Editing a nanobody against Cmr5

The target is the CRISPR type III-B/RAMP module-associated protein Cmr5 from Desulfitobacterium dehalogenans.

Target sequence: MSVKSFYLERAKYAYDEIVEFKKKHSNNQSKSQSKLKSYSKSIPSYIKMNGLLATVAFLNNKRNGNDSVDKEAYKGLYDITVKWLKQAGFLKIENNDLLDSLVKSSPSKYKNVEREVLSLFTWIRRFAEGELEGED

Starting nanobody, numbered sequentially and not by an antibody scheme: QVQLQESGGGLVQAGGSLRLSCAVSGIRVSSAVLYWYRQAPGKQRELVAIIFTDGLKLYADSAKGRFTISRDNTKNTVYLQMDNLKPEDTAVYYCNAKHNTVSYWGQGTQVTVSS

Predicted structure:
């Protein structure tokens, strides 16, 4: 019996989401592409230094901020992460509230989710670098 | 209009080789992500190989070391070289292209590996 490979599906998902973000934020909104590219590089390090929970709290705060360009970039990264964790079956998330779902998770589930988010962002930063417009 | 046409399938003995081709028209293979999927009778369709626009290639564990995805931008064609074939590789193989968020599928080509 062959076990389904998250490796291929994770890479495919990350690429599709980056291209969708590019399409949504083209022309007058291309500055958000540059910001998402830059922020996607920082997230893996932030997770390794401060943990997943602190990182999600940071993203949640920033996606609700006042700067429309920064807000869209952070919202993009937050939504991409939530959607993957839901569709891949890592976490049950209600009302787009990832922070609540994480605080309710068992220690072993939290660890698995953290590992998965790190793996996902390996692809997100690679494809953001290759596909998104603008300088860091 | 975008069209994908697979060819190169057939009957082969275990240990043999086949090269599948996917002729693409209406888009440039260099600007699309290309996939090979397969579906055996009674099983879910599974992703076998990907080639991204920058040339990065990824493979399912079942295909690593035996299958190679490639493309020829001049012929606008994508290939799947399949070596050391096993009976469990028997399936309909599909070419799929994703271009500007739109997905395009070929009709499939049958690969049958006898023991």
């Amino acid at each position: 019996m062959s076990v389904k490979s998250f490796y291929l599906e994770r890479a495919k998902y990350a690429y599709d989401e980056i291209v969708e973000f590019k399409k949504k934020h083209s022309n007058n909104q291309s500055k958000s592409q540059s910001k998402l590219k830059s922020y996607s590089k920082s997230i893996p390090s932030y997770i390794k230094m401060n943990g997943l929970l602190a990182t999600v709290a940071f993203l949640n705060n920033k996606r609700n901020g006042n700067d429309s360009v920064d807000k869209e970039a952070y919202k993009g990264l937050y939504d991409i992460t939530v959607k993957w964790l839901k569709q891949a079956g890592f976490l049950k998330i209600e009302n787009n509230d990832l922070l609540d779902s994480l605080v309710k998770s068992s220690p072993s589930k939290y660890k698995n989710v953290e590992r998965e988010v790190l793996s996902l962002f390996t692809w997100i930063r690679r494809f953001a670098e290759g596909e998104l417009e603008g300088e860091d | 209009q975008v069209q994908l046409q697979e060819s190169g399938g057939g009957l082969v003995q275990a240990g043999g080789s086949l090269r599948l081709s996917c002729a693409v028209s209406g888009i440039r293979v260099s600007s699309a992500v290309l996939y090979w999927y397969r579906q055996a009778p009674g099983k879910q369709r599974e992703l076998v190989a990907i080639i991204f626009t920058d040339g990065l290639k990824l493979y399912a564990d079942s295909a690593k070391g035996r299958f190679t995805i490639s493309r020829d931008n001049t012929k606008n064609t994508v290939y799947l070289q399949m070596d050391n074939l096993k009976p469990e590789d028997t399936a309909v193989y599909y070419c799929n292209a994703k271009h500007n968020t739109v997905s395009y599928w070929g009709q499939g080509t049958q690969v049958t590996v006898s023991s």

Nothing here comes from a binding measurement: structures and outcomes alike are computed predictions.

1. What does I50F, in the binder's CDR2, do to binding? Prediction: Computed binding goes down sharply, and the starting design remains the parent. The binder's Ile50 rests against Leu8 of the target, whereas the phenylalanine variant cannot be placed on the target with confidence. Both side chains are hydrophobic, so the difficulty probably lies in the size or shape of the ring.

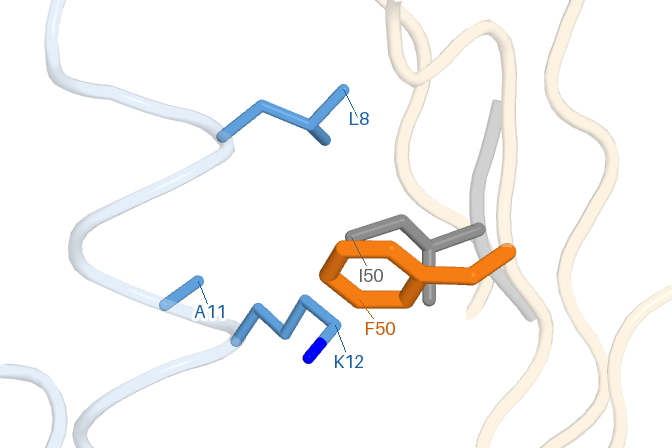
Close-up of I50F with target Leu8, Ala11 and Lys12, showing the old side chain in gray, the new one in orange and target residues in blue. The close-ups each come from a single predicted structure, whose polar contacts are dashed; only those that persist from model to model count as bonds in the text.

2. How does I50L fare at the same position? Prediction: This edit is predicted to be strongly deleterious and is dropped. No reliable bound arrangement emerges to compare with the parent's contact to target Leu8. Leucine has the same volume as isoleucine but branches one carbon farther from the backbone, which suggests that this site is sensitive to shape even when size is unchanged.

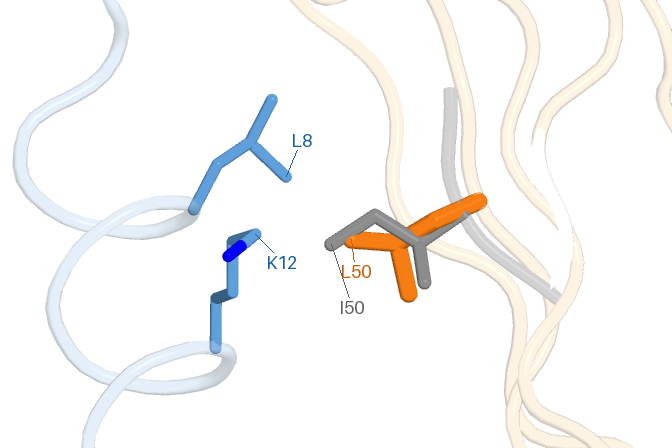
The I50L edit beside target Leu8 and Lys12.

3. What happens when T53H in CDR2 is combined with K98D in CDR3? Prediction: The pair is expected to reduce affinity, so the parent stays. The binder's Thr53 only grazes target Tyr15 and Glu131, while His53 makes a hydrogen bond to that tyrosine. The binder's Lys98 forms a salt bridge with target Asp16 but lies near the positive charge of target Lys12. Asp98 reverses this arrangement, pairing with Lys12 and sitting close to the negative Asp16. One repulsion may simply replace another, although the effects of the two edits cannot be separated.

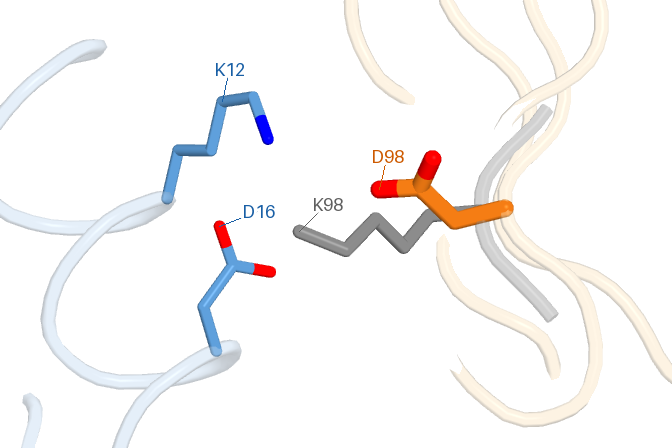
The K98D edit with target Lys12 and Asp16.

4. What is the effect of L56P in CDR2? Prediction: The variant is predicted to bind far more weakly and is set aside. In the parent, the binder's Leu56 lies against target Trp123 and Arg126; with proline, the structure of the complex is uncertain. Proline has a shorter reach, restricts the backbone and lacks an amide hydrogen, so it may both remove the packing and distort the loop.

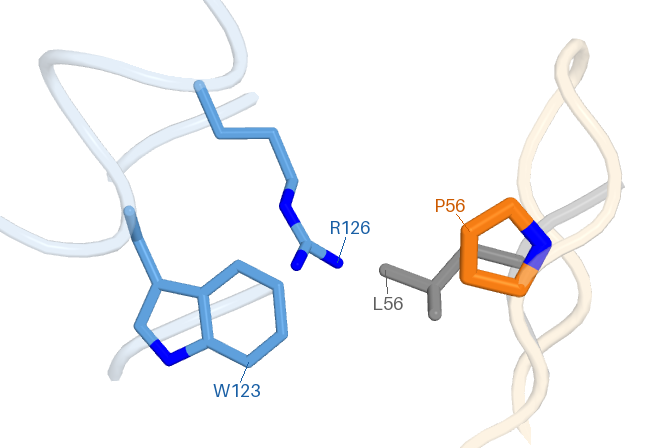
The L56P edit with target Trp123 and Arg126.

5. How do S31R in CDR1 and F52W in CDR2 act together? Prediction: They are predicted to weaken binding greatly, and neither is kept. The binder's Ser31 has no stable contact with the target, while its Phe52 sits against target Ala11, Tyr15 and Phe127. The variant yields no trustworthy complex. Tryptophan may be too large for the space among those residues, but the long, charged arginine could also be responsible.

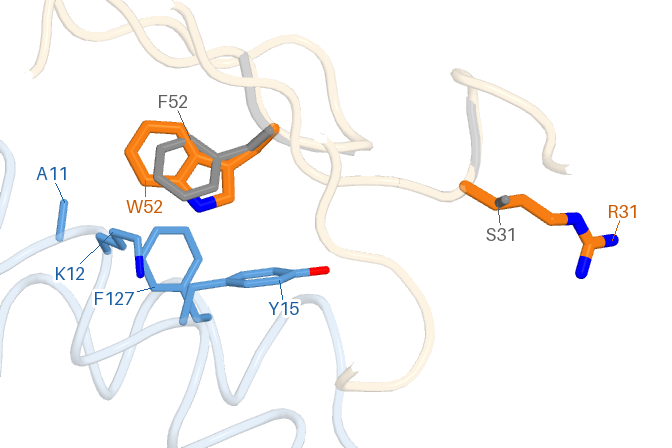
The F52W and S31R variant laid onto the parent's pose, with target Ala11, Lys12, Tyr15 and Phe127.

6. What does K98L do in CDR3? Prediction: The edit is expected to enhance affinity, and this variant becomes the parent. The binder gives up its salt bridge to target Asp16, but also sheds the like charge beside target Lys12, and Leu98 now packs against target Tyr15. Farther along the loop, the binder's Thr101 gains packing with target Val19 and Lys23. A plausible reading is that a nonpolar side chain suits a spot where either charge would meet a repelling neighbour, particularly when an aromatic ring is within reach.

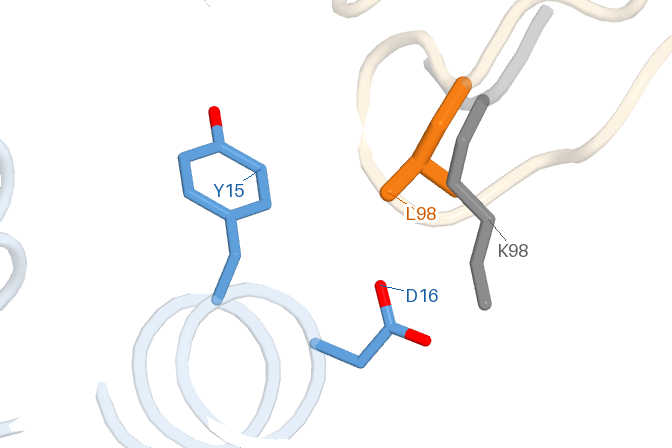
The K98L edit with target Tyr15 and Asp16.

7. How does the new parent respond to D54Q in CDR2? Prediction: Computed binding goes down steeply, so Asp54 is retained. This binder aspartate forms a salt bridge with target Arg126, whereas the neutral glutamine merely brushes target Glu131. The binder's Thr101 also loses its packing with target Val19 and Lys23. The charge pair appears to be an important anchor, for which a polar amide is no substitute.

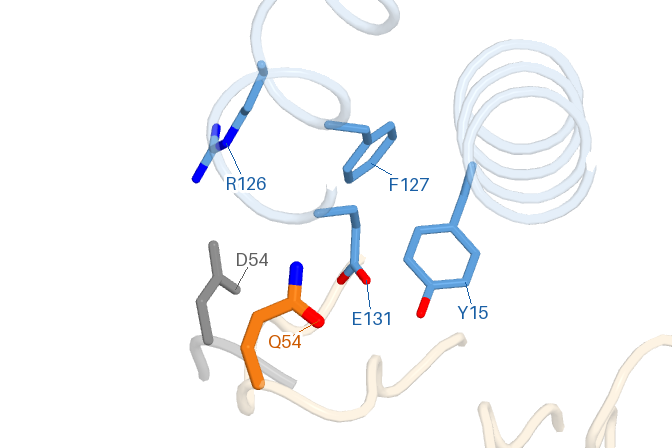
The D54Q edit with target Tyr15, Arg126, Phe127 and Glu131.

8. What follows from V33L in CDR1 together with T101D in CDR3? Prediction: The combination is predicted to be highly deleterious and is not carried forward. In the parent, binder Val33 touches target Tyr15, and binder Thr101 lies against target Val19, Glu20 and Lys23, with a hydrogen bond to the lysine. The variant has no dependable placement. Aspartate would remove threonine's methyl group and bring a negative charge near target Glu20, while leucine might crowd target Tyr15. Either edit, or both, could account for the loss.

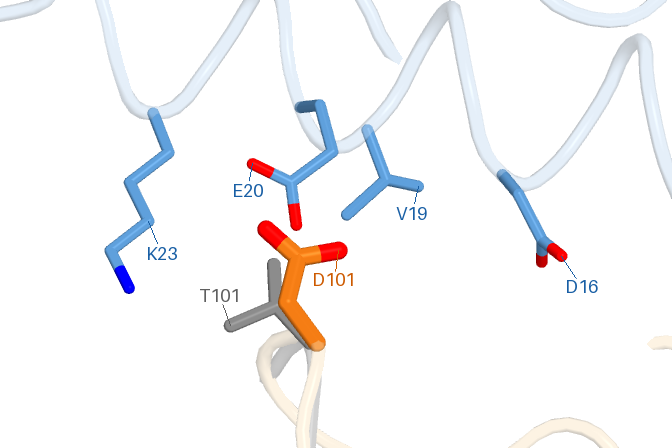
The T101D edit, with the variant laid onto the parent's pose, beside target Asp16, Val19, Glu20 and Lys23.

9. Where do Y35A in CDR1 and Y59I in CDR2 take the design? Prediction: This variant is predicted to bind much more weakly, and the parent is unchanged. The binder's Tyr35 packs against target Lys12, but Ala35 keeps no lasting contact. Binder Tyr59 only skims target Tyr7 and Leu8, and Ile59 just skims Leu8. Elsewhere, binder Ile50 shifts from target Leu8 to Lys12, and binder Thr101 loses its hydrogen bond to target Lys23. Removing the ring at position 35 seems the likelier cause, given its closer contact, but this variant does not isolate it.

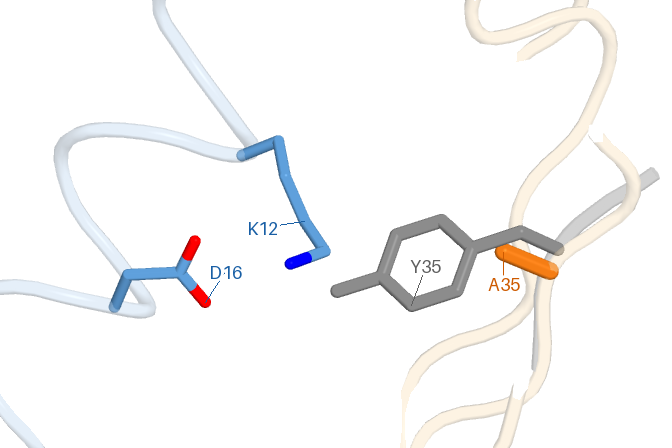
The Y35A edit with target Lys12 and Asp16.

10. What about Y35W on its own? Prediction: It is expected to reduce affinity severely, and tyrosine stays. Where the binder's Tyr35 lies along target Lys12, the tryptophan variant gives no well-defined complex. Being aromatic is evidently not enough. Together with the alanine variant, this suggests a site that suits the dimensions of tyrosine, and perhaps its hydroxyl group.

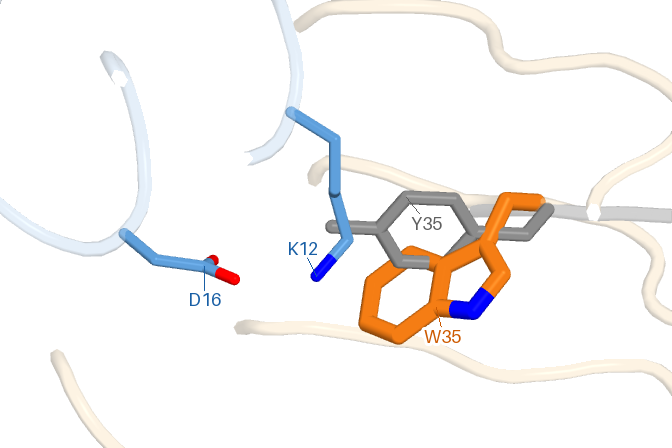
The Y35W edit with target Lys12 and Asp16.

11. Does N100G in CDR3 alter binding? Prediction: Computed binding goes up, and the edit joins K98L in the parent. The binder's Asn100 has no persistent target contact, and Gly100 comes only into glancing contact with target Val19, so the contacts do not explain the gain. Glycine allows backbone angles that other residues disfavor and might let the loop settle more comfortably.

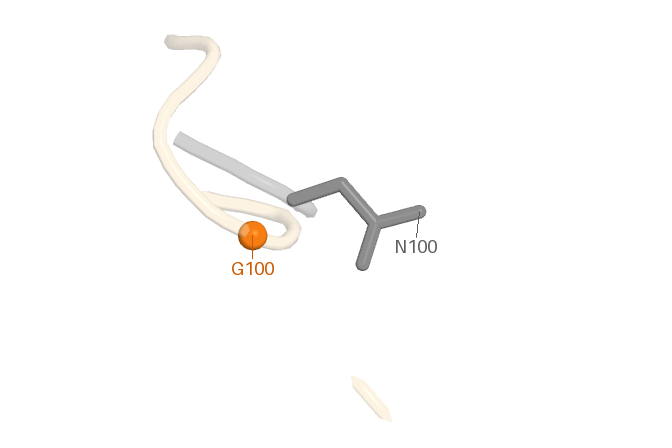
The N100G edit, with no target residue close enough to be drawn.

12. What comes of the adjacent CDR2 edits F52Y and T53K? Prediction: Together they are predicted to strengthen binding, and both pass into the parent. The binder's Tyr52 keeps the packing that phenylalanine makes with target Tyr15 and Phe127, though not with Ala11. At binder position 53, the threonine's hydrogen bond to target Glu131 in the preceding parent gives way to a lysine salt bridge. A new charge pair beside a preserved aromatic contact is a reasonable explanation, but neither edit can be credited alone.

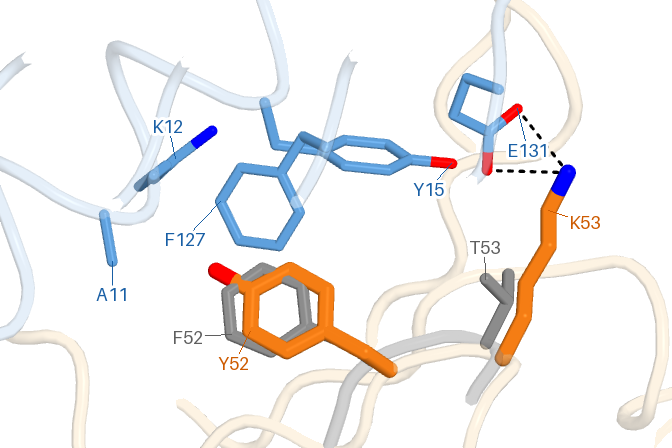
The F52Y and T53K edits with target Ala11, Lys12, Tyr15, Phe127 and Glu131.

13. How does a variant with L58I in CDR2 and L98F in CDR3 compare? Prediction: It is predicted to bind more weakly, so both leucines remain. Binder Ile58 meets the same target residues as Leu58, namely Tyr7, Leu8 and Trp123. Binder Phe98 still contacts target Tyr15 and also reaches Val19. These contacts offer no clear reason for the decline. The altered branching or the larger ring may fit less well, and touching more of the target need not mean better packing.

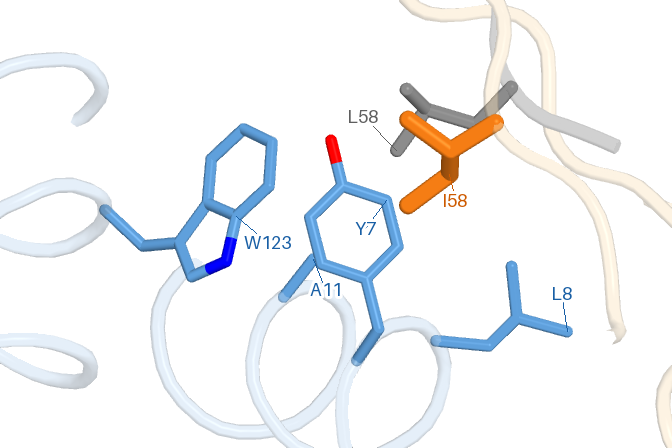
The L58I edit with target Tyr7, Leu8, Ala11 and Trp123.

14. What is the result of S103N in CDR3? Prediction: The edit is predicted to be neutral and is not adopted. Neither serine nor asparagine at this binder position holds a steady contact with the target, so exchanging one small polar side chain for another probably leaves the interface as it is.

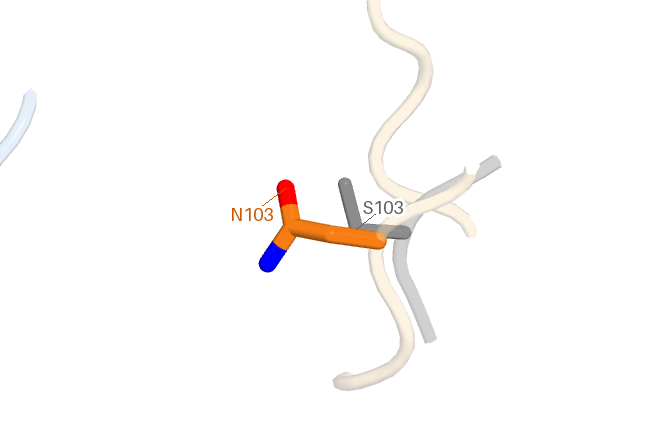
The S103N edit, with no target residue near enough to be drawn.

15. What does Y59F do in CDR2? Prediction: Computed binding stays about level, and the parent keeps Tyr59. With or without its hydroxyl group, the binder's ring makes only marginal contact with target Leu8. That hydroxyl therefore seems to contribute little.

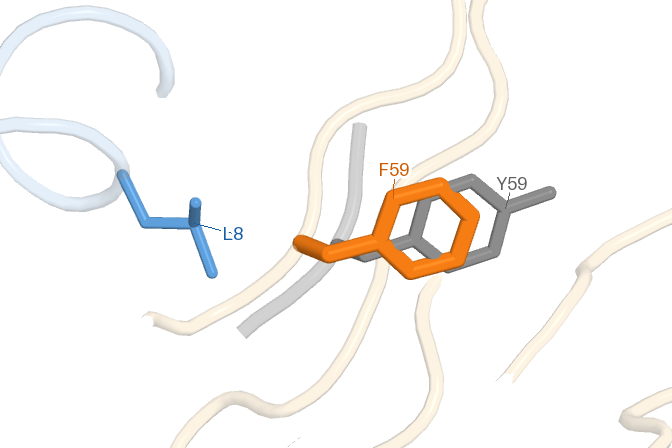
The Y59F edit beside target Leu8.

16. How does Y52M in CDR2 affect the interface? Prediction: It is predicted to weaken binding, and Tyr52 is kept. The binder's tyrosine packs against both Tyr15 and Phe127 of the target, while methionine retains only Phe127. A flexible chain seems less able to span these aromatic residues than a flat six-membered ring, which phenylalanine and tyrosine both provide.

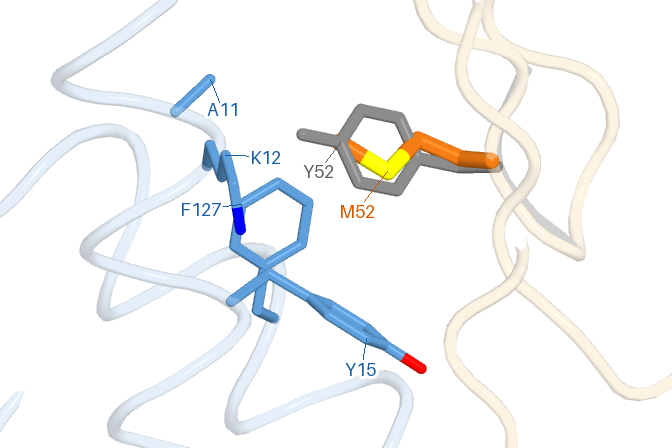
The Y52M edit with target Ala11, Lys12, Tyr15 and Phe127.

17. What happens with S31N in CDR1? Prediction: Affinity is expected to be essentially unchanged, and the parent stands. Like Ser31, the binder's Asn31 has no consistent partner on the target. This tolerance hints that F52W drives the loss in variant 5, although asparagine says little about how the larger, charged arginine behaves.

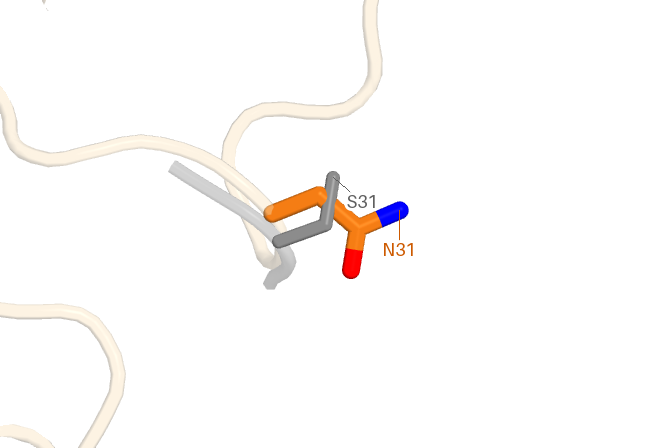
The S31N edit, with no target residue within drawing distance.

The best design overall is variant 12, which carries F52Y, T53K, K98L and N100G. It is predicted to bind far more tightly than the starting nanobody, and its interface is modelled with confidence.

Final sequence: QVQLQESGGGLVQAGGSLRLSCAVSGIRVSSAVLYWYRQAPGKQRELVAIIYKDGLKLYADSAKGRFTISRDNTKNTVYLQMDNLKPEDTAVYYCNALHGTVSYWGQGTQVTVSS

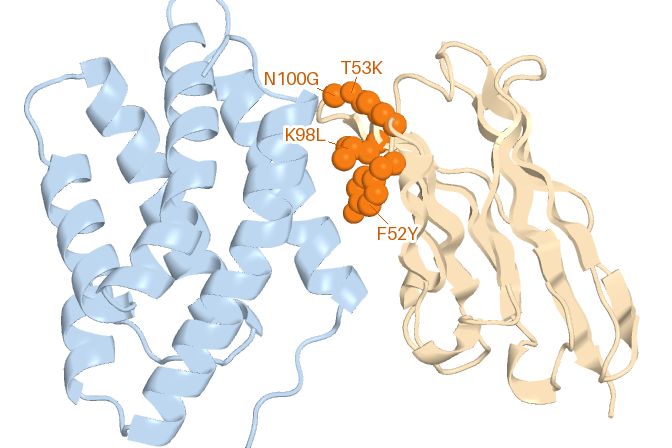
The whole final complex, with the target in pale blue, the binder in pale orange and the side chains that differ from the start as orange spheres.

On this helical face of Cmr5, the predictions favor closely fitted nonpolar and aromatic side chains, supported by salt bridges. CDR2 carries much of the interface. It does best with isoleucine at 50 against target Leu8, a tyrosine or phenylalanine ring at 52 against target Tyr15 and Phe127, leucine at 56 against target Trp123 and Arg126, and leucine at 58 against target Tyr7, Leu8 and Trp123. The favored charges are aspartate at binder position 54, facing target Arg126, and lysine at 53, facing target Glu131, though the lysine's benefit is seen only in combination with Tyr52.

Beyond CDR2, the preferred binder sets Val33 and an uncharged Leu98 against target Tyr15, Tyr35 against target Lys12, and framework Leu47 against target Leu8 and Lys12. Its CDR3 has glycine at 100, next to a Thr101 that covers target Val19, Glu20 and Lys23. Conservative edits at binder positions 31, 59 and 103 make little predicted difference. The predictions argue against removing the charge at 54, putting proline at 56, replacing the ring at 52 with methionine, or placing a charge at 98 between target Lys12 and Asp16. They also advise caution with extra bulk or altered branching at packed positions, above all 35 and 50, where even a chemically similar residue sharply lowers computed binding.